# Designing a nanobody against a helical DUF86 protein, round by round

The target was a DUF86 domain-containing protein from Pseudomonadota; DUF stands for "domain of unknown function". The sequence shown may be one domain of a longer protein.

Target sequence: MKRAELRIPEYIAHILEAIGRIAQYTEAMDEESFLRNILVQDAVIRNIEVIGEAACNIERASPAFIADHHGTPWSTMIAMRNRVSHGYMTINFSLVWKTLQNDLPALAKPIRALRDHG

The binder was a nanobody, a single antibody domain that reaches its target mostly through three loops, CDR1, CDR2 and CDR3. Numbering runs sequentially along each chain as shown, not by an antibody scheme.

Starting binder sequence: DVQLVESGGGLVQPGGSLRLSCAASGRSIKGYAVGWFRQAPGKAREFVVAIGSAGVTKDAVSLEGRFTISRDNAKNTVYLQINSLRPEDTAVYYCASFIRLPGQSFSDESNYDYWGQGTLVTVSS

Backbone model:
């Protein structure tokens, strides 16, 4: 096993921890309240960046791991980071909210399965 | 893995109270929503009450506020206080957990990823 591959369980944990933080920060919110709350917006973006960076780190450490787990939406995680990394004037927070509703639930189960079984 | 273990069930008289515990091991439940479901003999499992990672609670309207949930993240445990017990509350009570994201219901059991094995509550008639 390559030395970089030994860190993959750590990167998987970072993804799950970031998803959990987003869940906690947005628990009492709807889209309208999220769009009014700059502090929570900033905290959510930071954790989306963590998710994408951790996915990139896994890919960098082992492209074979990515290929072996094609059911995990790796490209979705990377795309999420790209939506928020192009400067403050281009961030569409309504799209960020839809990402939380639609994309994050689809990530959590496959990533948890990787931690629990792989 | 997260393991959830319920305790505190038993035989009680109508009008009595019980406190159920859901102890988690393996990983912290911080960041998770935790819910209680129950299954009476011959019936489908039904939602009772849940608490989110930030403390938001949801209860089943039909239970008339007799079920109170709380969490203690330091002890990695969730509690269910059941008051004014009735014979129809006789059931196996399960705790379950998941990471709840925007748009996901507390009451939809298909959202819950980790489940305990249950604890029996019997209310004598």

The structures came from modelling, and the effects of the mutations were likewise computed from scores of the interface, not measured at the bench.

The site lay almost entirely on target helices. One part was greasy, with Ile19, Ala23, Trp97, Leu100, Leu104 and Pro105. Around it sat charged residues: Glu17 and Glu27, the basic Arg21, Lys109, Arg112 and Arg115, and Asp116 near the chain's end. Ala28, in a loop, marked one edge.

In the starting model, CDR2 residues Ser53 to Val56 lined up against target Glu27, all four hydrogen-bonding to it through their backbones. In CDR3, Ile99, Leu101 and Pro102 covered the greasy part, while Asp113 formed a salt bridge with target Arg112 and Tyr114 bonded to Arg115 and Asp116. Arg27 in CDR1 and Asp1 in the framework each sat near a target residue of their own charge, Arg115 and Asp116 respectively.

Each round tried a mutation on the running best, which changed only when a variant was predicted to beat it.

## Round 1: Ala54→Asp

Ala54 sat in the middle of CDR2. Its backbone hydrogen-bonded to target Glu27, and its small methyl side chain rested against the same residue. The mutation put a larger, negatively charged side chain there.

It is expected to hurt, and by a large margin, so the starting design remained the running best. The model found no settled placement for the variant, so its new contacts can't be read. A likely reason is that aspartate brought both bulk and negative charge up against an acidic target residue.

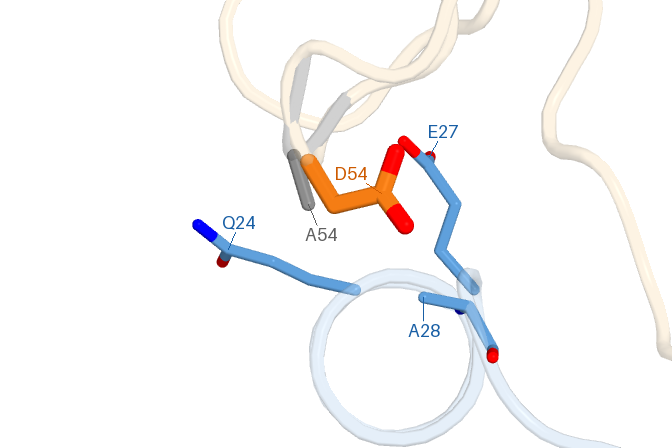
Ala54→Asp laid onto the earlier design's pose, with the old side chain in gray, the new one in orange and target residues Gln24, Glu27 and Ala28 in blue. These views use one predicted model apiece and draw its polar contacts as dashes; the text follows the consensus of the predictions, so the two can differ.

## Round 2: Phe106→Trp

Phe106 belonged to CDR3, but in the starting model it made no steady contact with the target. Tryptophan kept the aromatic character and added a second ring.

This mutation is expected to help a great deal, and Trp106 was carried forward in the new running best. The tryptophan now lay against target Glu27, beside the CDR2 contacts. Nearby, Tyr114 exchanged its hydrogen bond to Arg115 for one to Arg112. The larger aromatic surface probably let position 106 reach a target residue that phenylalanine had not steadily touched.

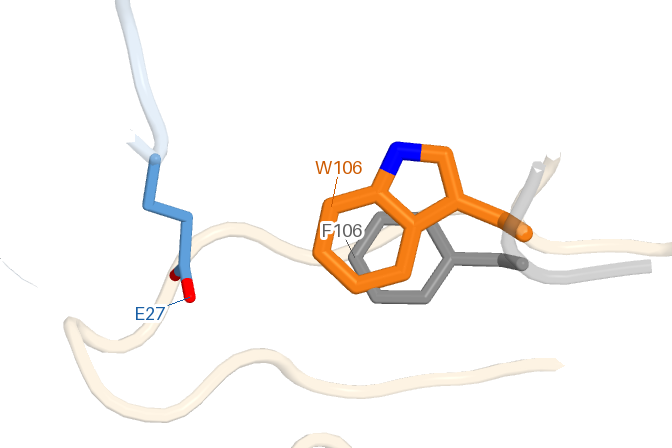
Phe106→Trp beside target residue Glu27.

## Round 3: Val56→Ile

Val56 closed the CDR2 stretch. Its backbone bonded to target Glu27, and its side chain covered part of Glu27 and Ala28. Isoleucine is equally greasy and one carbon larger.

The mutation is expected to make little difference either way, and Val56 stayed. Isoleucine repeated every contact valine had made, while Tyr114 regained a hydrogen bond to Arg115. With two such similar side chains making the same contacts, a near tie is unsurprising.

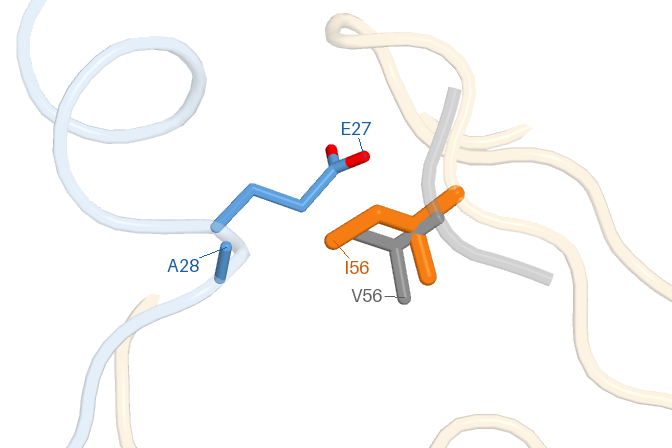
Val56→Ile beside target residues Glu27 and Ala28.

## Round 4: Ala54→Lys

Attention returned to Ala54, which in the running best touched target Gln24 as well as Glu27 and kept its backbone bond to Glu27. This time the replacement was long and positively charged, the opposite of the nearby glutamate.

Again the mutation is expected to hurt badly, and alanine was kept. The variant had no reliable modelled placement, so there were no new contacts to interpret. Opposite charge was evidently not enough to rescue the position in the model. Bulk is the explanation that fits both lysine and aspartate: there may simply be little room beyond a methyl group.

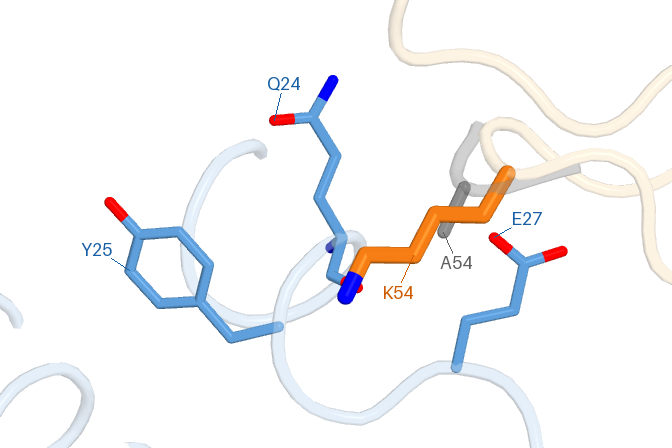
Ala54→Lys beside target residues Gln24, Tyr25 and Glu27.

## Round 5: Arg100→Glu

Arg100 sat in CDR3 between two residues that contacted the greasy part of the site. Its own contact was marginal, a light brush against target Ala23 and Glu27. Glutamate reversed its charge.

The prediction was a large loss: this mutation is expected to hurt, and Arg100 remained. No dependable pose emerged for the variant. The plainest inference is electrostatic, since a positive residue near acidic Glu27 had been replaced by a negative one.

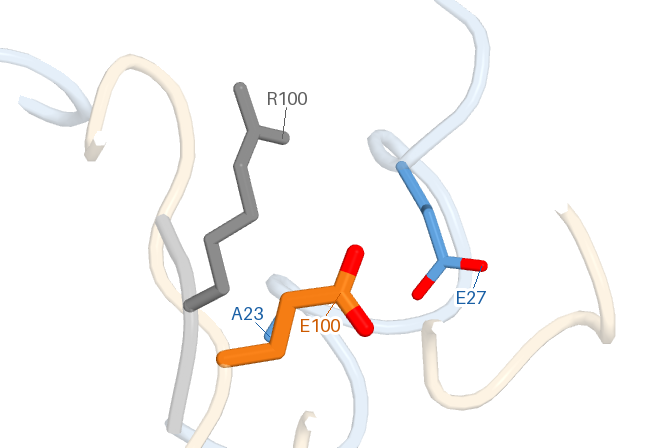
Arg100→Glu laid onto the earlier design's pose, beside target residues Ala23 and Glu27.

## Round 6: Gly31→Glu

Gly31, in CDR1, had no side chain and only grazed target Gly20. Glutamate gave the position a flexible, negatively charged one.

No real change is expected, for better or worse, so glycine stayed in the running best. Glu31 did settle more firmly against Gly20, but Tyr114 lost its hydrogen bond to Arg112 elsewhere in the interface. The modest new contact may have been too little to matter; the contacts don't settle the point.

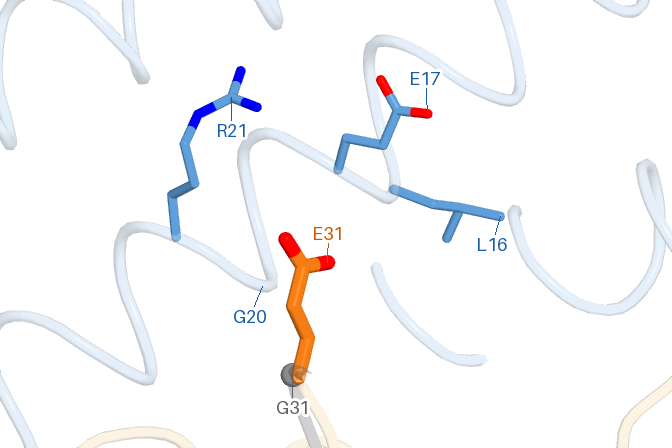
Gly31→Glu beside target residues Leu16, Glu17, Gly20 and Arg21.

## Round 7: Ile99→Arg

Near the start of CDR3, Ile99 lay lightly against target Ile19, Gly20 and Ala23. Arginine exchanged a compact greasy side chain for a long, positively charged one.

The mutation is expected to hurt severely, and Ile99 was retained. The model could not place the variant with any confidence. Putting a charge next to mostly nonpolar neighbours is a probable cause, even though the original contact was light.

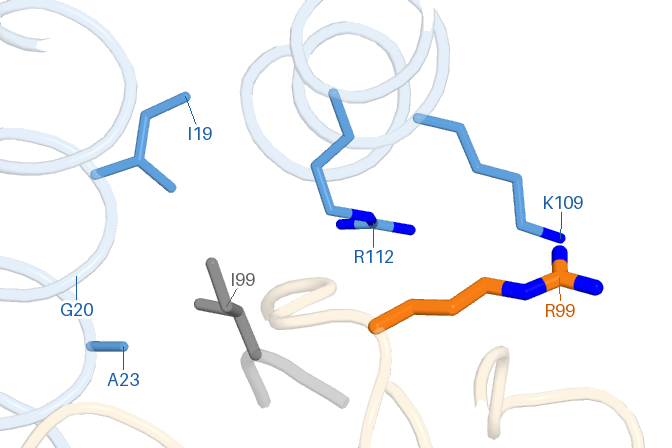
Ile99→Arg laid onto the earlier design's pose, beside target residues Ile19, Gly20, Ala23, Lys109 and Arg112.

## Round 8: Leu101→Ile

Leu101 was the best-buried greasy contact of CDR3, nestled among target Ile19, Ala23, Leu104 and Pro105. Isoleucine has the same atoms in a different arrangement, with its branch closer to the backbone.

Despite that likeness, the mutation is expected to hurt, and greatly. Leucine stayed, and the variant gave no trustworthy pose. Size and greasiness were essentially unchanged, which leaves shape as the likeliest reason: the pocket seems to suit leucine's branching.

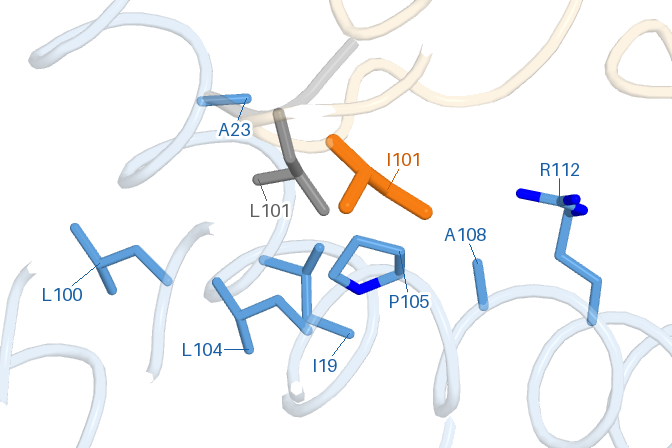
Leu101→Ile beside target residues Ile19, Ala23, Leu100, Leu104, Pro105, Ala108 and Arg112.

## Round 9: Asp113→Thr

Asp113, late in CDR3, lay against target Arg112 and paired with it in a salt bridge. Threonine could still form a hydrogen bond but carried no charge.

It is expected to hurt, plainly though not as drastically as some earlier mutations, and Asp113 was kept. Thr113 still touched Arg112 and hydrogen-bonded to it, while neighbouring Tyr114 lost its bond to Asp116. Losing the attraction between opposite charges probably accounts for at least part of the decline.

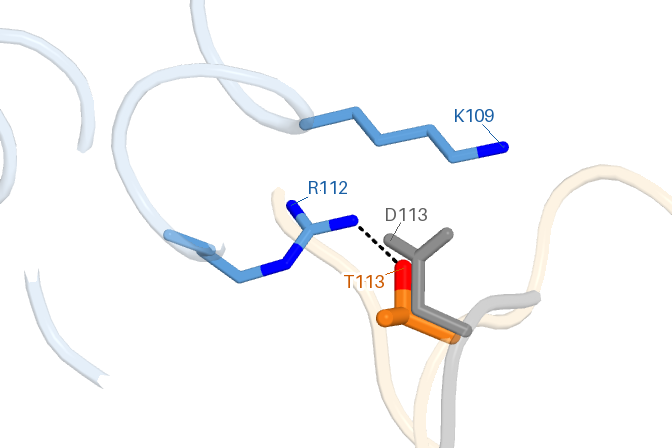
Asp113→Thr beside target residues Lys109 and Arg112.

## Round 10: Arg100→Trp

Arg100 was tried again, still with only its faint touch on target Ala23 and Glu27. Tryptophan offered a broad aromatic surface in place of the positive charge.

The running best held, because this mutation too is expected to hurt by a wide margin. Trp100 actually made fuller contact with Ala23 and Glu27 than arginine had. Meanwhile Ser53 lost its contact with Gln24, and both Asp113 and Tyr114 came away from Arg112. The bulky ring may have gained its own contact at the expense of its neighbours'.

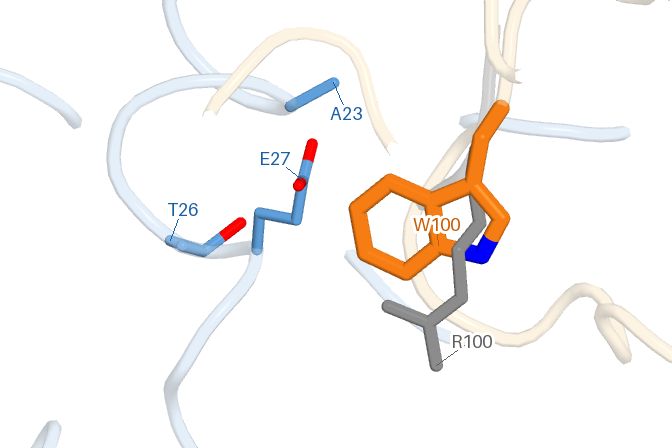
Arg100→Trp beside target residues Ala23, Thr26 and Glu27.

## Round 11: Arg27→Lys

Arg27 in CDR1 had mixed surroundings: it lay against target Arg115, which shares its charge, and formed a salt bridge with Asp116. Lysine preserved the positive charge on a differently shaped side chain.

Neither help nor harm is expected to any meaningful degree, and arginine stayed. Lys27 kept the contact with Arg115 but not the salt bridge with Asp116, and Tyr114 switched its hydrogen bond from Arg112 to Arg115. Since the charge was unchanged, the similar result is reasonable, and the salt bridge seems to have counted for little.

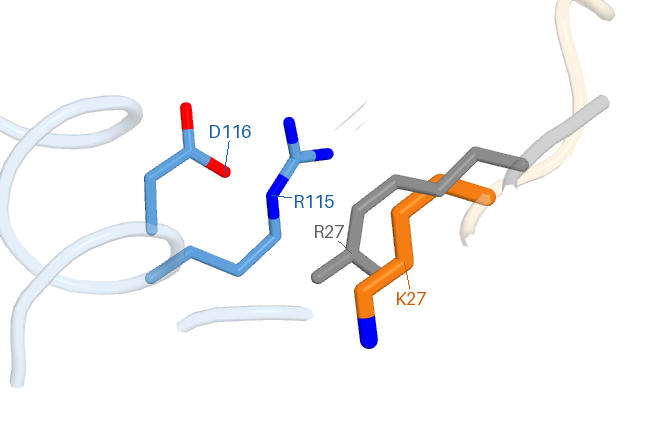
Arg27→Lys beside target residues Arg115 and Asp116.

## Round 12: Ser53→Arg

Ser53 opened the CDR2 stretch. It bonded to target Glu27 through both its backbone and its side chain, and it touched Gln24. Arginine brought length and a positive charge toward an acidic neighbour.

The mutation is expected to hurt, by a clear margin, so serine remained. Arg53 spread over Gly20, Ala23 and Gln24 and kept the backbone bond to Glu27, but the side-chain bond was gone. Arg27, Leu101 and Asp113 each lost a contact as well, though Ile99 gained one with Arg112. The large side chain probably disturbed the surrounding fit more than its new contacts repaid.

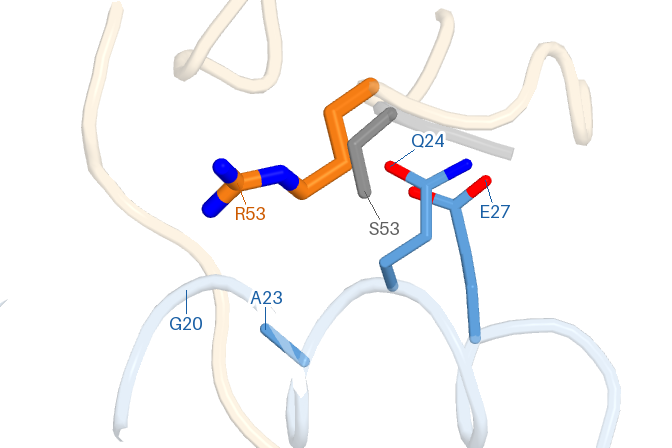
Ser53→Arg beside target residues Gly20, Ala23, Gln24 and Glu27.

## Round 13: Trp106→Tyr

Trp106, carried since its introduction in CDR3, rested against target Glu27. Tyrosine was still aromatic but smaller, with a polar hydroxyl group.

A large loss was predicted: the mutation is expected to hurt, and Trp106 held its place. The variant had no well-defined pose, so its contacts are unknown. Both smaller aromatic residues, the original phenylalanine and now tyrosine, ranked far below tryptophan, which suggests that ring size matters here.

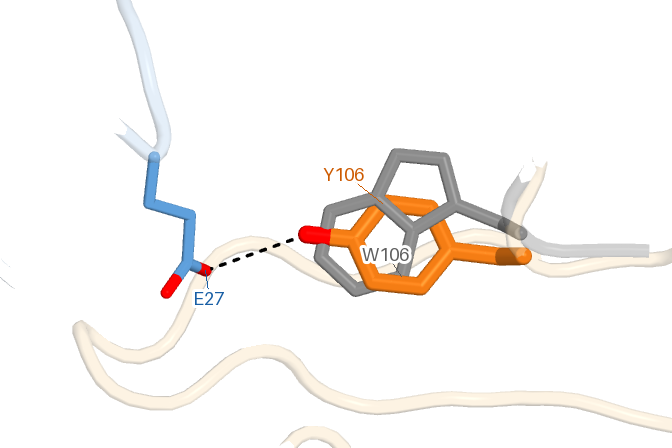
Trp106→Tyr beside target residue Glu27.

## Round 14: Ser53→Thr

Back at Ser53, the side-chain and backbone bonds to target Glu27 and the contact with Gln24 were all in place. Threonine kept the hydroxyl group and added a single methyl.

Small as it was, the mutation is expected to hurt badly, and serine stayed. The model offered no firm placement for Thr53. Crowding by the extra methyl is possible, but the much larger arginine had fared less poorly, so size alone doesn't explain the result.

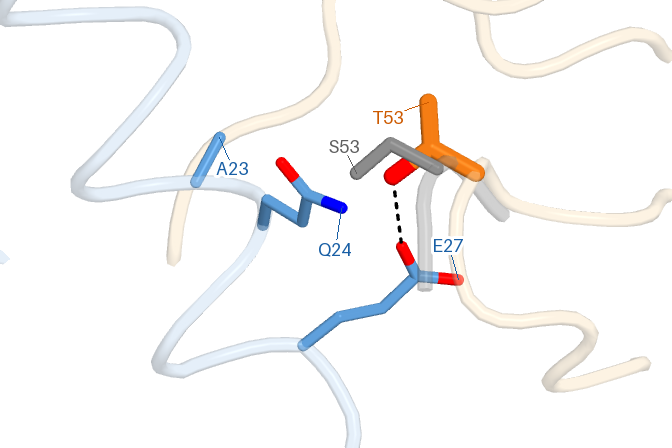
Ser53→Thr beside target residues Ala23, Gln24 and Glu27.

## Round 15: Gly31→Tyr

Gly31 still made only its slight contact with target Gly20. Tyrosine gave this CDR1 position a large aromatic side chain with a polar tip.

The mutation is expected to help, and strongly. Tyr31 joined Trp106 in the new running best. It lay across Glu17, Gly20, Arg21 and Gln24, extending the interface along the target helix. Its broad ring probably made use of surface that glycine had left almost bare and that glutamate had covered only at Gly20.

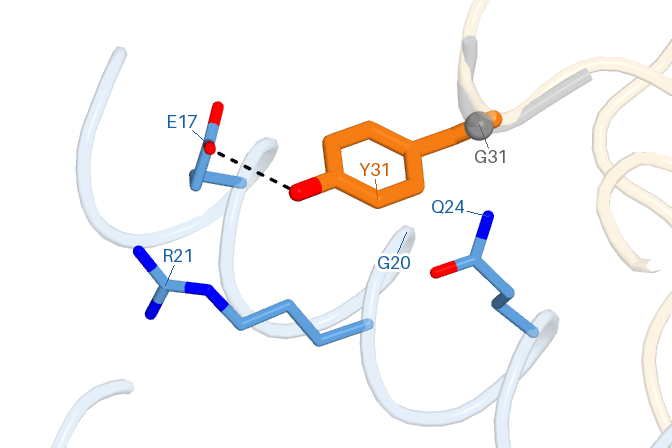
Gly31→Tyr beside target residues Glu17, Gly20, Arg21 and Gln24.

## Round 16: Ile99→Val

With Tyr31 now present, Ile99 still lay lightly against target Ile19, Gly20 and Ala23. Valine trimmed one carbon and stayed greasy.

The expected effect is negligible, and isoleucine was retained. Val99 made the same light contacts with the same three residues. Unlike arginine, it preserved the nonpolar character of the position, which may be what counts there.

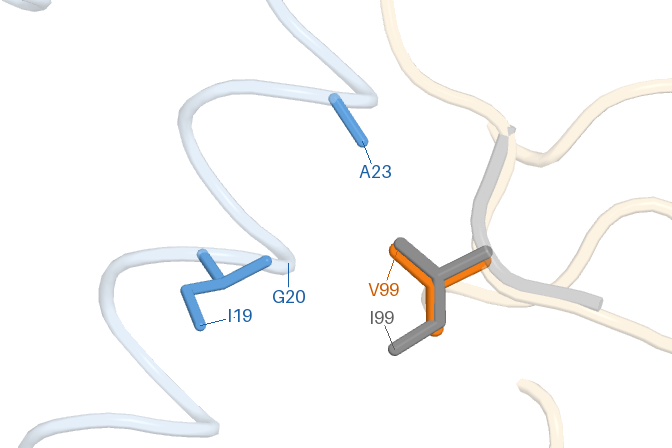
Ile99→Val beside target residues Ile19, Gly20 and Ala23.

## Round 17: Ala54→Asp

The first mutation was repeated, now with Tyr31 and Trp106 in the background. Ala54 still held target Glu27 through its backbone and touched it with its methyl group.

Once more it is expected to hurt by a large margin, and alanine survived. The pose was again unresolved. The two newer aromatic residues had not made aspartate tolerable in the model, consistent with a position that has little space for a larger side chain.

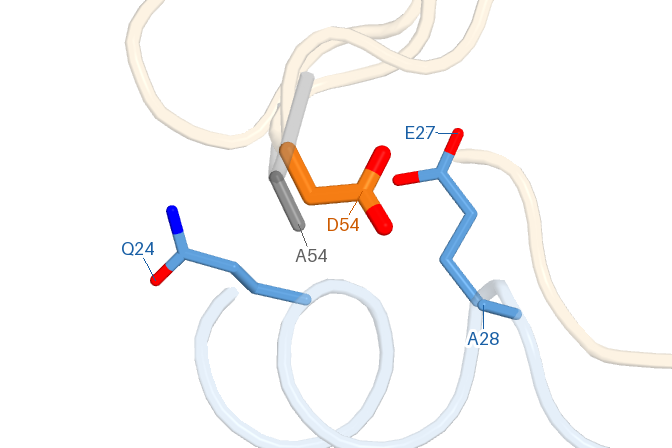
Ala54→Asp beside target residues Gln24, Glu27 and Ala28.

## Round 18: Arg100→Thr

Arg100 continued to brush target Ala23 and Glu27. Threonine was smaller, polar and uncharged.

This mutation is expected to hurt, though less than glutamate or tryptophan at the same position, and Arg100 stayed. Thr100 kept the same faint contacts, and Pro102 even gained one with Gln101. The contacts therefore don't account for the loss. Removal of the positive charge near Glu27 is one possibility, and it is common to all three replacements.

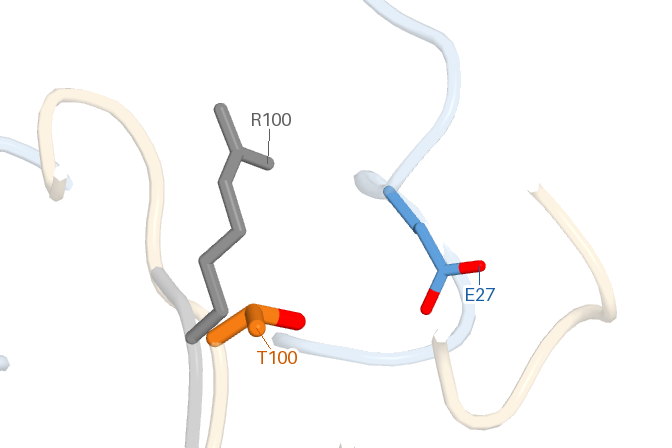
Arg100→Thr beside target residue Glu27.

## The final design

The best design overall carried two mutations from the start, Gly31→Tyr and Phe106→Trp. Its interface was modelled with confidence, and it is expected to bind much better than the starting design.

Final binder sequence: DVQLVESGGGLVQPGGSLRLSCAASGRSIKYYAVGWFRQAPGKAREFVVAIGSAGVTKDAVSLEGRFTISRDNAKNTVYLQINSLRPEDTAVYYCASFIRLPGQSWSDESNYDYWGQGTLVTVSS

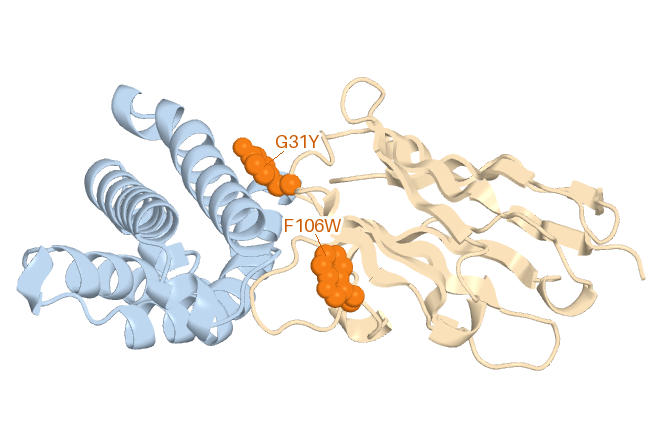
The whole final complex, with the target in pale blue, the binder in pale orange and the side chains that differ from the start, Tyr31 and Trp106, as orange spheres.

## What this target wants from a binder

The predictions favor large aromatic side chains at two places on the binder. Tyrosine at position 31 covered the target helix around Glu17, Gly20, Arg21 and Gln24, where glutamate gained nothing. Tryptophan at 106 rested on Glu27, and neither phenylalanine nor tyrosine matched it.

Around Glu27, they favor a small, closely fitted CDR2. Alanine at 54 was preferred to either charged replacement, and serine at 53 to both arginine and threonine, though the threonine result isn't fully explained. At 56, valine and isoleucine served equally well.

For the greasy part of the site, the predictions favor leucine at 101, with even isoleucine a poor substitute. Position 99 accepted isoleucine or valine but not arginine. Pro102 also covered this area, at Trp97 and Leu100, but was never varied.

Charge mattered in places. Aspartate at 113 suited target Arg112 better than threonine did. Arginine at 100 outranked glutamate, tryptophan and threonine despite its faint contacts, so a positive charge near Glu27 may help. At 27, arginine and lysine were interchangeable.

What to avoid, then, is bulk at 54, charge at 99, a reshaped side chain at 101 and the loss of positive charge at 100. A new contact is not automatically a gain, either: tryptophan at 100 and arginine at 53 both touched more of the target themselves, while their neighbours lost contacts and the predicted binding got worse.